The target is FAD assembly factor SdhE from Candidatus Pelagibacteraceae.

Target sequence: MDSNRQNLINKIKYRAQYRGTKEMDLFVYKFVNEIVENLNLEELEDLNKLINLGDEELIKISESKDNQNLSKVIIKLREFKEKY

Starting nanobody, numbered sequentially along the chain: QVQLQESGGGLVQAGGSLRLSCAASGSTSNIKGTGWYRQAPGKQRELVAAITVRGNTNYANSVKGRFTISRDNAANTVYLQMNSLKPEDTAVYYCNVDEYPGGGPLTEYWGQGTQVTVSS

All structures and binding outcomes here are computed predictions, and none comes from an experiment.

## Mutant 1: G35Y + L106I

This mutant is predicted to bind worse than the starting design, which remains the running best. Originally, CDR1 Gly35 grazes target Tyr14, while CDR3 Leu106 rests against target Arg15 and Asn52, pairing its backbone with the latter's. The mutant docks differently, with Tyr35 against target Lys72 and Ile75, and Ile106 against target Asn38. Added bulk at 35 or altered branching at 106 could be responsible.

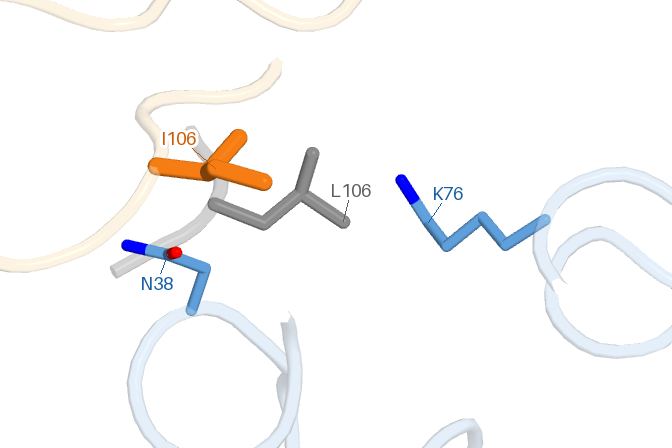
L106I near target Asn38 and Lys76, with the old binder overlaid on the new pose (old side chain gray, new orange, target residues blue). Only one of the repeated predictions is pictured each time, with dashes for its possible hydrogen bonds; the text follows the consensus of the predictions, so the two can differ.

## Mutant 2: D98W

D98W is computed to be strongly unfavorable and is dropped. In CDR3, Asp98 forms a salt bridge with target Arg15 and hydrogen-bonds to target Tyr14 and Tyr18. With tryptophan, no reliable complex emerges. In this background, the large neutral ring apparently cannot replace those polar interactions.

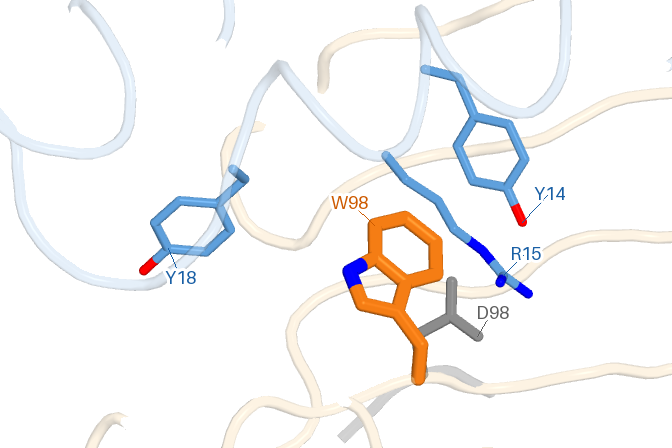
D98W with target Tyr14, Arg15 and Tyr18.

## Mutant 3: G102R

Predicted binding is about the same, and the running best stands. Neither glycine nor arginine at this CDR3 position touches the target consistently, so the added charge has no evident partner.

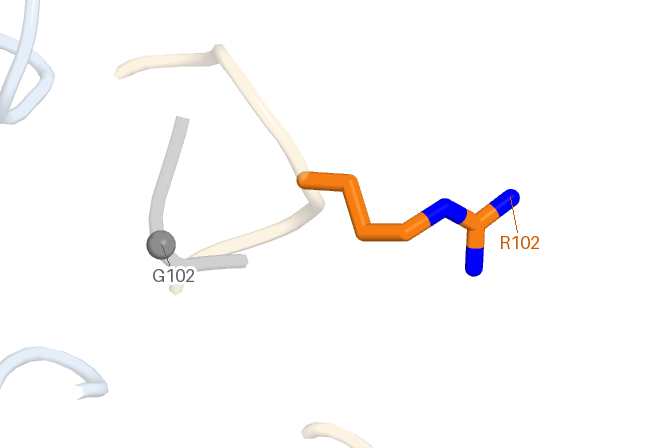
G102R, with the old binder overlaid on the new pose and no target residue close enough to draw.

## Mutant 4: L106M

L106M is computed to be neutral and is not kept. Methionine preserves leucine's contacts with target Arg15 and Asn52, including the backbone hydrogen bond. A flexible hydrophobic chain of similar size seems to serve equally well.

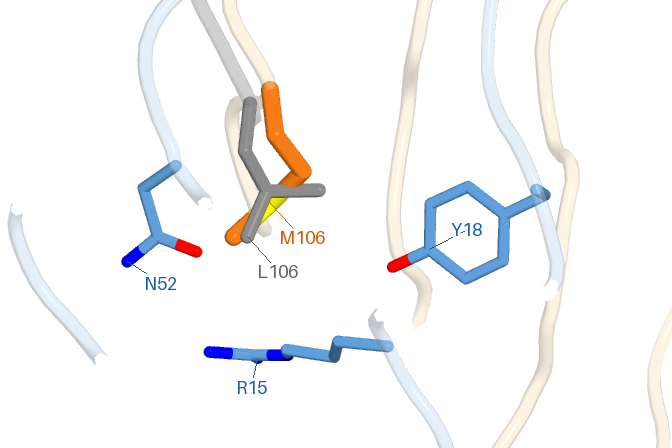
L106M with target Arg15, Tyr18 and Asn52.

## Mutant 5: Y100R

This mutant is predicted to bind better and becomes the running best. CDR3 Tyr100 lies against target Tyr18, Arg19 and Leu53, hydrogen-bonding to Arg19 and the Leu53 backbone. Arginine still lies against Tyr18 and Arg19, but hydrogen-bonds to the target backbone at Tyr18, Ile51, Asn52 and Leu53. Its guanidinium group is well suited to donating to backbone carbonyls, which probably outweighs repulsion from Arg19. Binder Asn58 also gains a hydrogen bond to target Gln17.

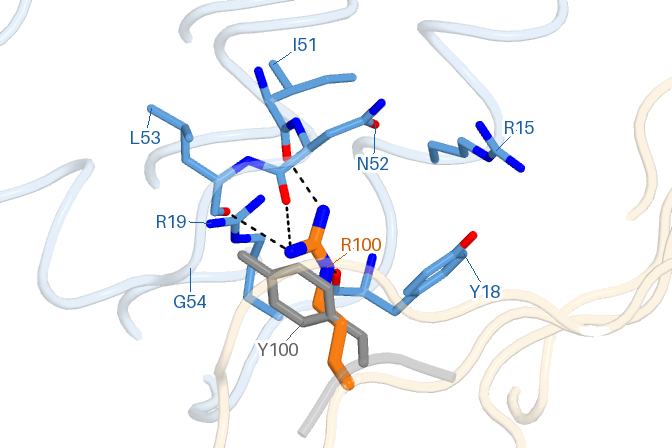
Y100R with target Tyr18, Arg19, Ile51, Asn52 and Leu53.

## Mutant 6: R100F + G104S

The pair is expected to give a weaker binder and is discarded. Phe100 contacts target Tyr18, Arg19 and Gly54, but its ring cannot make arginine's hydrogen bonds. CDR3 position 104 only brushes the target as either residue, although neighboring Gly103 loses its backbone bond to target Asp55. The missing donors at 100 are a plausible cause, but serine may contribute.

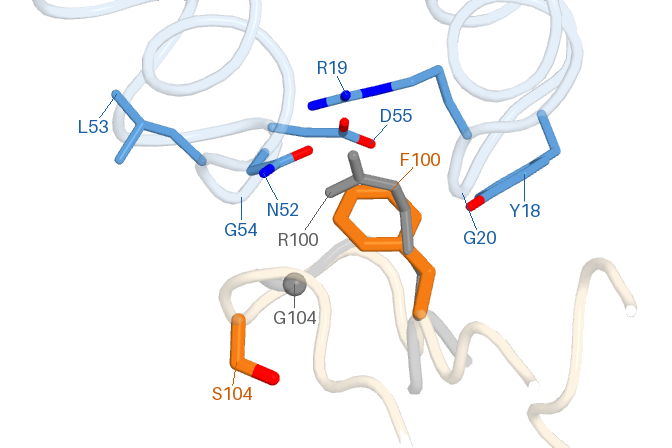
R100F + G104S with target Tyr18, Arg19, Gly54 and Asp55.

## Mutant 7: R100I

R100I is predicted to bind far worse, so arginine stays. Isoleucine touches only target Tyr18, and binder Thr52 and Asn58 lose contact with target Gln17. A short, nonpolar side chain seems to lack both the reach and the hydrogen bonding this site favors.

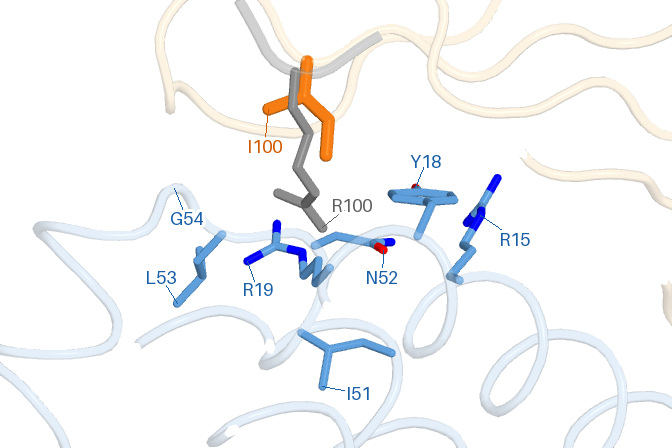
R100I with target Tyr18, Arg19, Ile51, Asn52 and Leu53.

## Mutant 8: G102R

In the Arg100 background, G102R leaves predicted binding essentially unchanged and is not adopted. Unlike glycine, Arg102 reaches target Gly20 and hydrogen-bonds to its backbone. However, binder Arg100 loses its bond to target Asn52, so gains and losses may cancel.

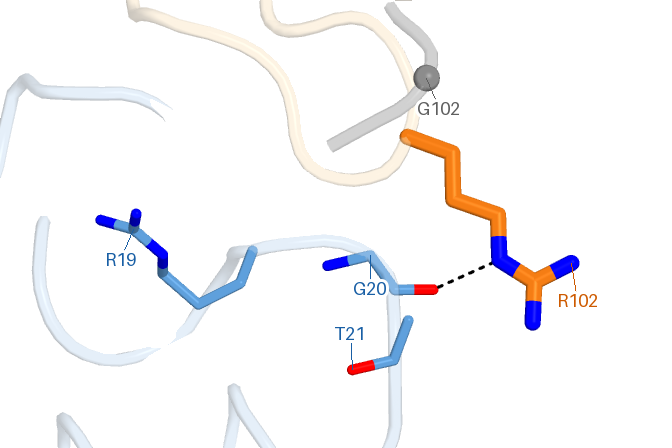
G102R with target Arg19, Gly20 and Thr21.

## Mutant 9: R100K

This mutant is expected to be a weaker binder than the running best and is set aside. Lysine stays near target Arg19 and gains a salt bridge with target Asp55, but of arginine's bonds to the target backbone it keeps only that to Leu53. Positive charge alone appears insufficient, and the broad array of donors on arginine probably matters more.

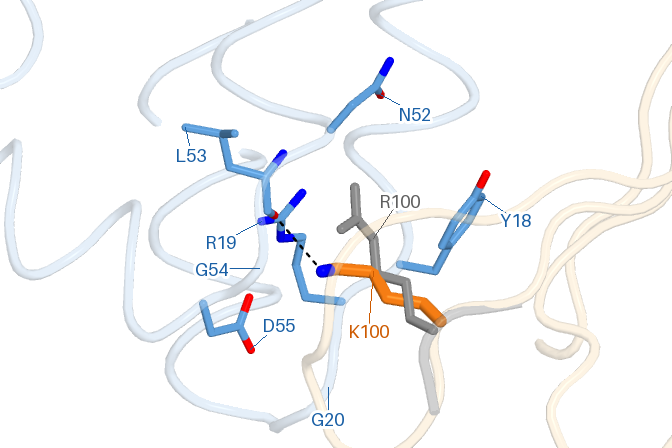
R100K with target Arg19, Leu53 and Asp55.

## Mutant 10: D98W + T107Q

This combination is computed to be favorable and becomes the running best. Trp98 gives up aspartate's salt bridge with target Arg15 and hydrogen bond to Tyr18, but nestles against target Tyr14, Arg15 and Tyr18 and hydrogen-bonds to Tyr14. Such an aromatic and cationic patch can suit an indole ring. Binder Thr52 and Val53 gain contacts with Tyr18, while binder Arg54 loses its salt bridge with target Asp25. CDR3 position 107 has no lasting contact before or after.

D98W alone was strongly unfavorable in the starting design. The reversal could depend on Arg100, Gln107 or both, so neither new mutation can take sole credit.

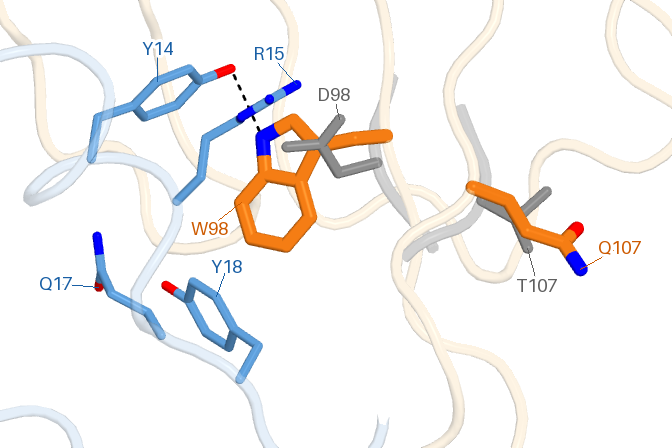
D98W + T107Q with target Tyr14, Arg15, Gln17 and Tyr18.

## Mutant 11: K32F + R54I

The mutant is predicted to bind much worse and is dropped. CDR1 Lys32 and CDR2 Arg54 both lean against target Tyr18, and their replacement leaves no dependable docking arrangement. Long, flexible, charged chains may suit this ring's surroundings better than hydrophobic ones, though either mutation could account for the loss.

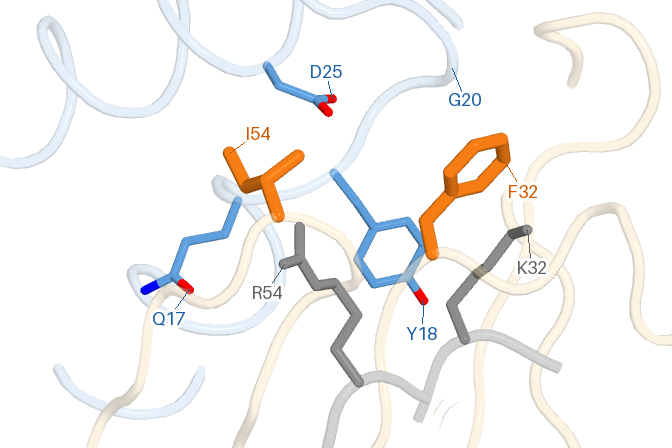
K32F + R54I with target Gln17, Tyr18, Gly20 and Asp25.

## Mutant 12: W98Q + E108W

These mutations are computed to be highly unfavorable together, and neither is kept. They remove both the indole lying among target Tyr14, Arg15 and Tyr18 and the salt bridge from CDR3 Glu108 to Arg15. No convincing complex is found, perhaps because Arg15 loses both partners at once.

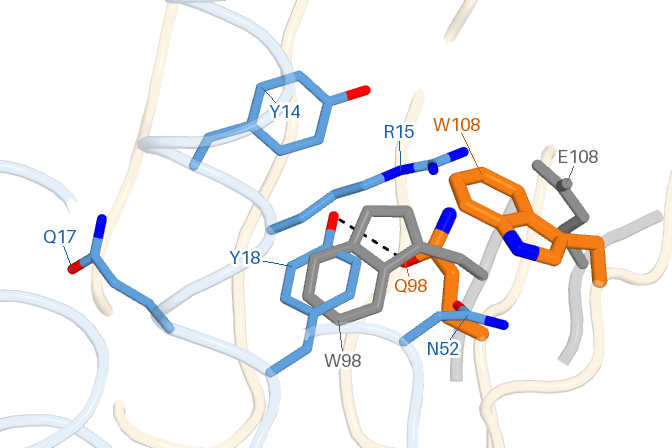
W98Q + E108W with target Tyr14, Arg15, Tyr18 and Asn52.

## Mutant 13: L106Q

L106Q is expected to make a far weaker binder, so leucine stays. Its contacts with target Arg15 and Asn52 give way to an uncertain placement of the whole nanobody. Glutamine resembles the tolerated methionine in length, which suggests that polarity is the problem.

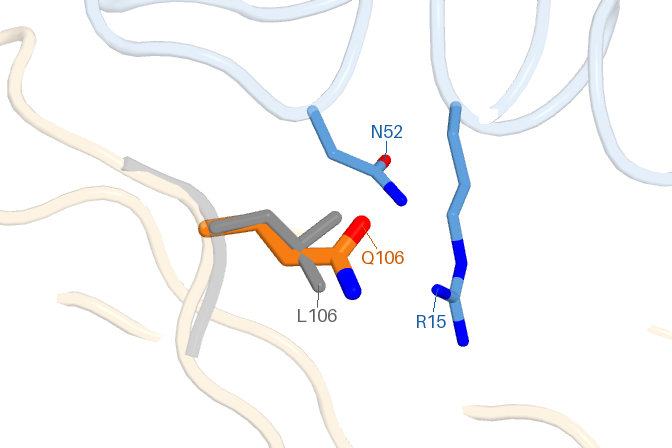
L106Q with target Arg15 and Asn52.

## Mutant 14: V53I

Predicted binding hardly changes, and the running best keeps valine. Both residues at this CDR2 position touch target Tyr18, and the extra carbon finds no new partner.

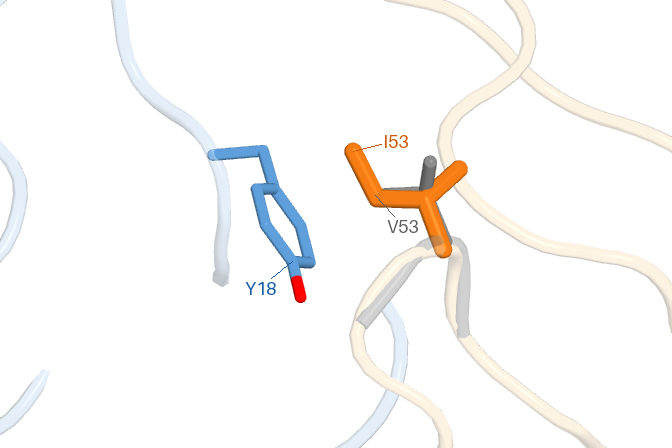
V53I with target Tyr18.

## Mutant 15: G103P

This mutant is predicted to bind far worse and is discarded. CDR3 Gly103 makes a backbone hydrogen bond with target Asp55, whereas the proline mutant has no well-defined binding mode. Proline lacks an amide hydrogen and restricts the backbone, and either property could disrupt this pairing.

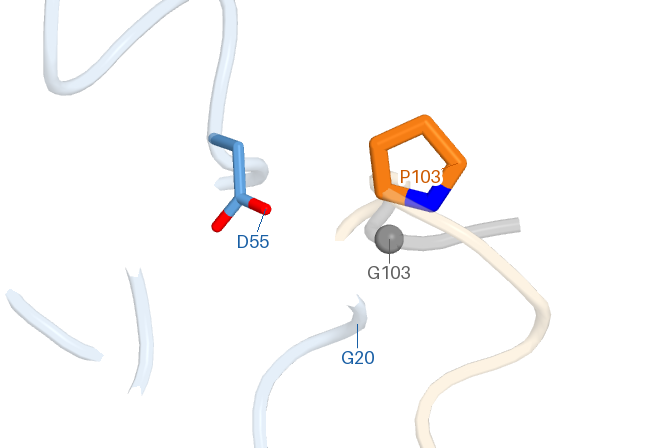
G103P with target Gly20 and Asp55.

## Mutant 16: L106K

L106K is computed to be strongly unfavorable and is not carried forward. Lysine retains leucine's contacts with target Arg15 and Asn52, including the backbone bond, but brings a positive charge close to Arg15. Binder Trp98 also loses contact with that arginine. Repulsion probably adds to the cost of a polar group at a position that seems to prefer hydrophobic ones.

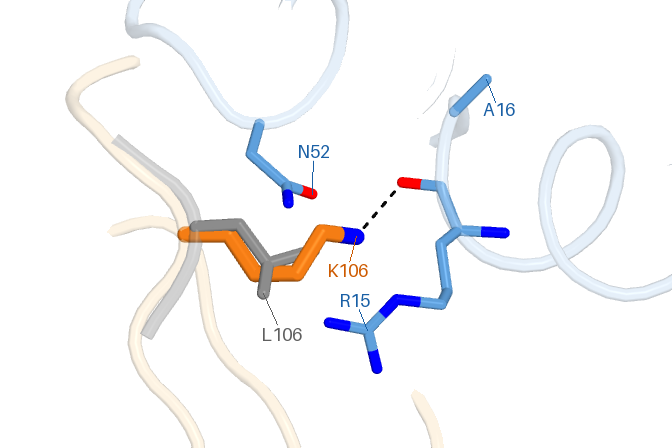
L106K with target Arg15, Ala16 and Asn52.

## Mutant 17: P101R

P101R is expected to give a stronger binder and becomes the running best. Neither proline nor arginine at this CDR3 position makes persistent contact with the target. Next door, Arg100 exchanges a hydrogen bond to the backbone of target Gln17 for one to Leu53. Removing proline may let the loop settle differently, but the contacts do not clearly explain the gain.

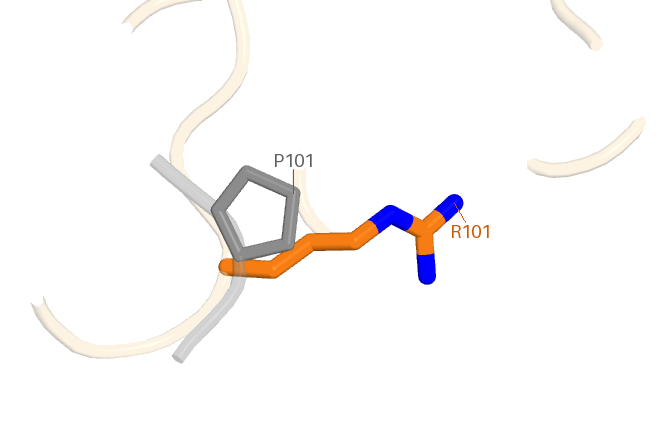
P101R, with no target residue close enough to draw.

## The final design

The best design overall carries D98W + Y100R + P101R + T107Q. It is predicted to bind far better than the starting nanobody, with a confidently modelled interface.

Final sequence: QVQLQESGGGLVQAGGSLRLSCAASGSTSNIKGTGWYRQAPGKQRELVAAITVRGNTNYANSVKGRFTISRDNAANTVYLQMNSLKPEDTAVYYCNVWERRGGGPLQEYWGQGTQVTVSS

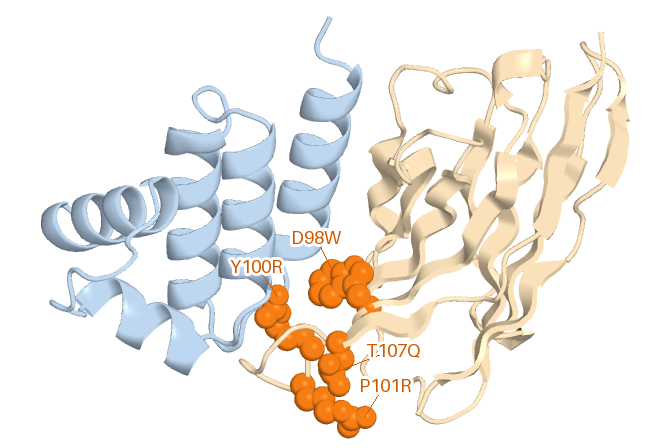
The final complex, with the target pale blue, the binder pale orange and the side chains that differ from the start as orange spheres.

## What the target favors

The predictions favor a binder that surrounds target Tyr14, Arg15 and Tyr18 while hydrogen-bonding to the backbone between Ile51 and Asp55. CDR3 carries much of this interface. Arginine is preferred at binder position 100, apparently for its reach and donors. Tryptophan fits at 98, though only seen to do so alongside Arg100 and Gln107. Position 106 favors leucine or methionine, Gly103 pairs with target Asp55, and Glu108 supplies a counter-charge for target Arg15. Binder Lys32, Thr52, Val53 and Arg54 flank target Tyr18, and Arg101 appears to help indirectly.

The predictions argue against lysine or isoleucine at 100, glutamine or lysine at 106, proline at 103, and joint hydrophobic replacement of Lys32 and Arg54. They also show that a mutation's value can depend on the sequence around it, and that a new contact need not improve predicted binding.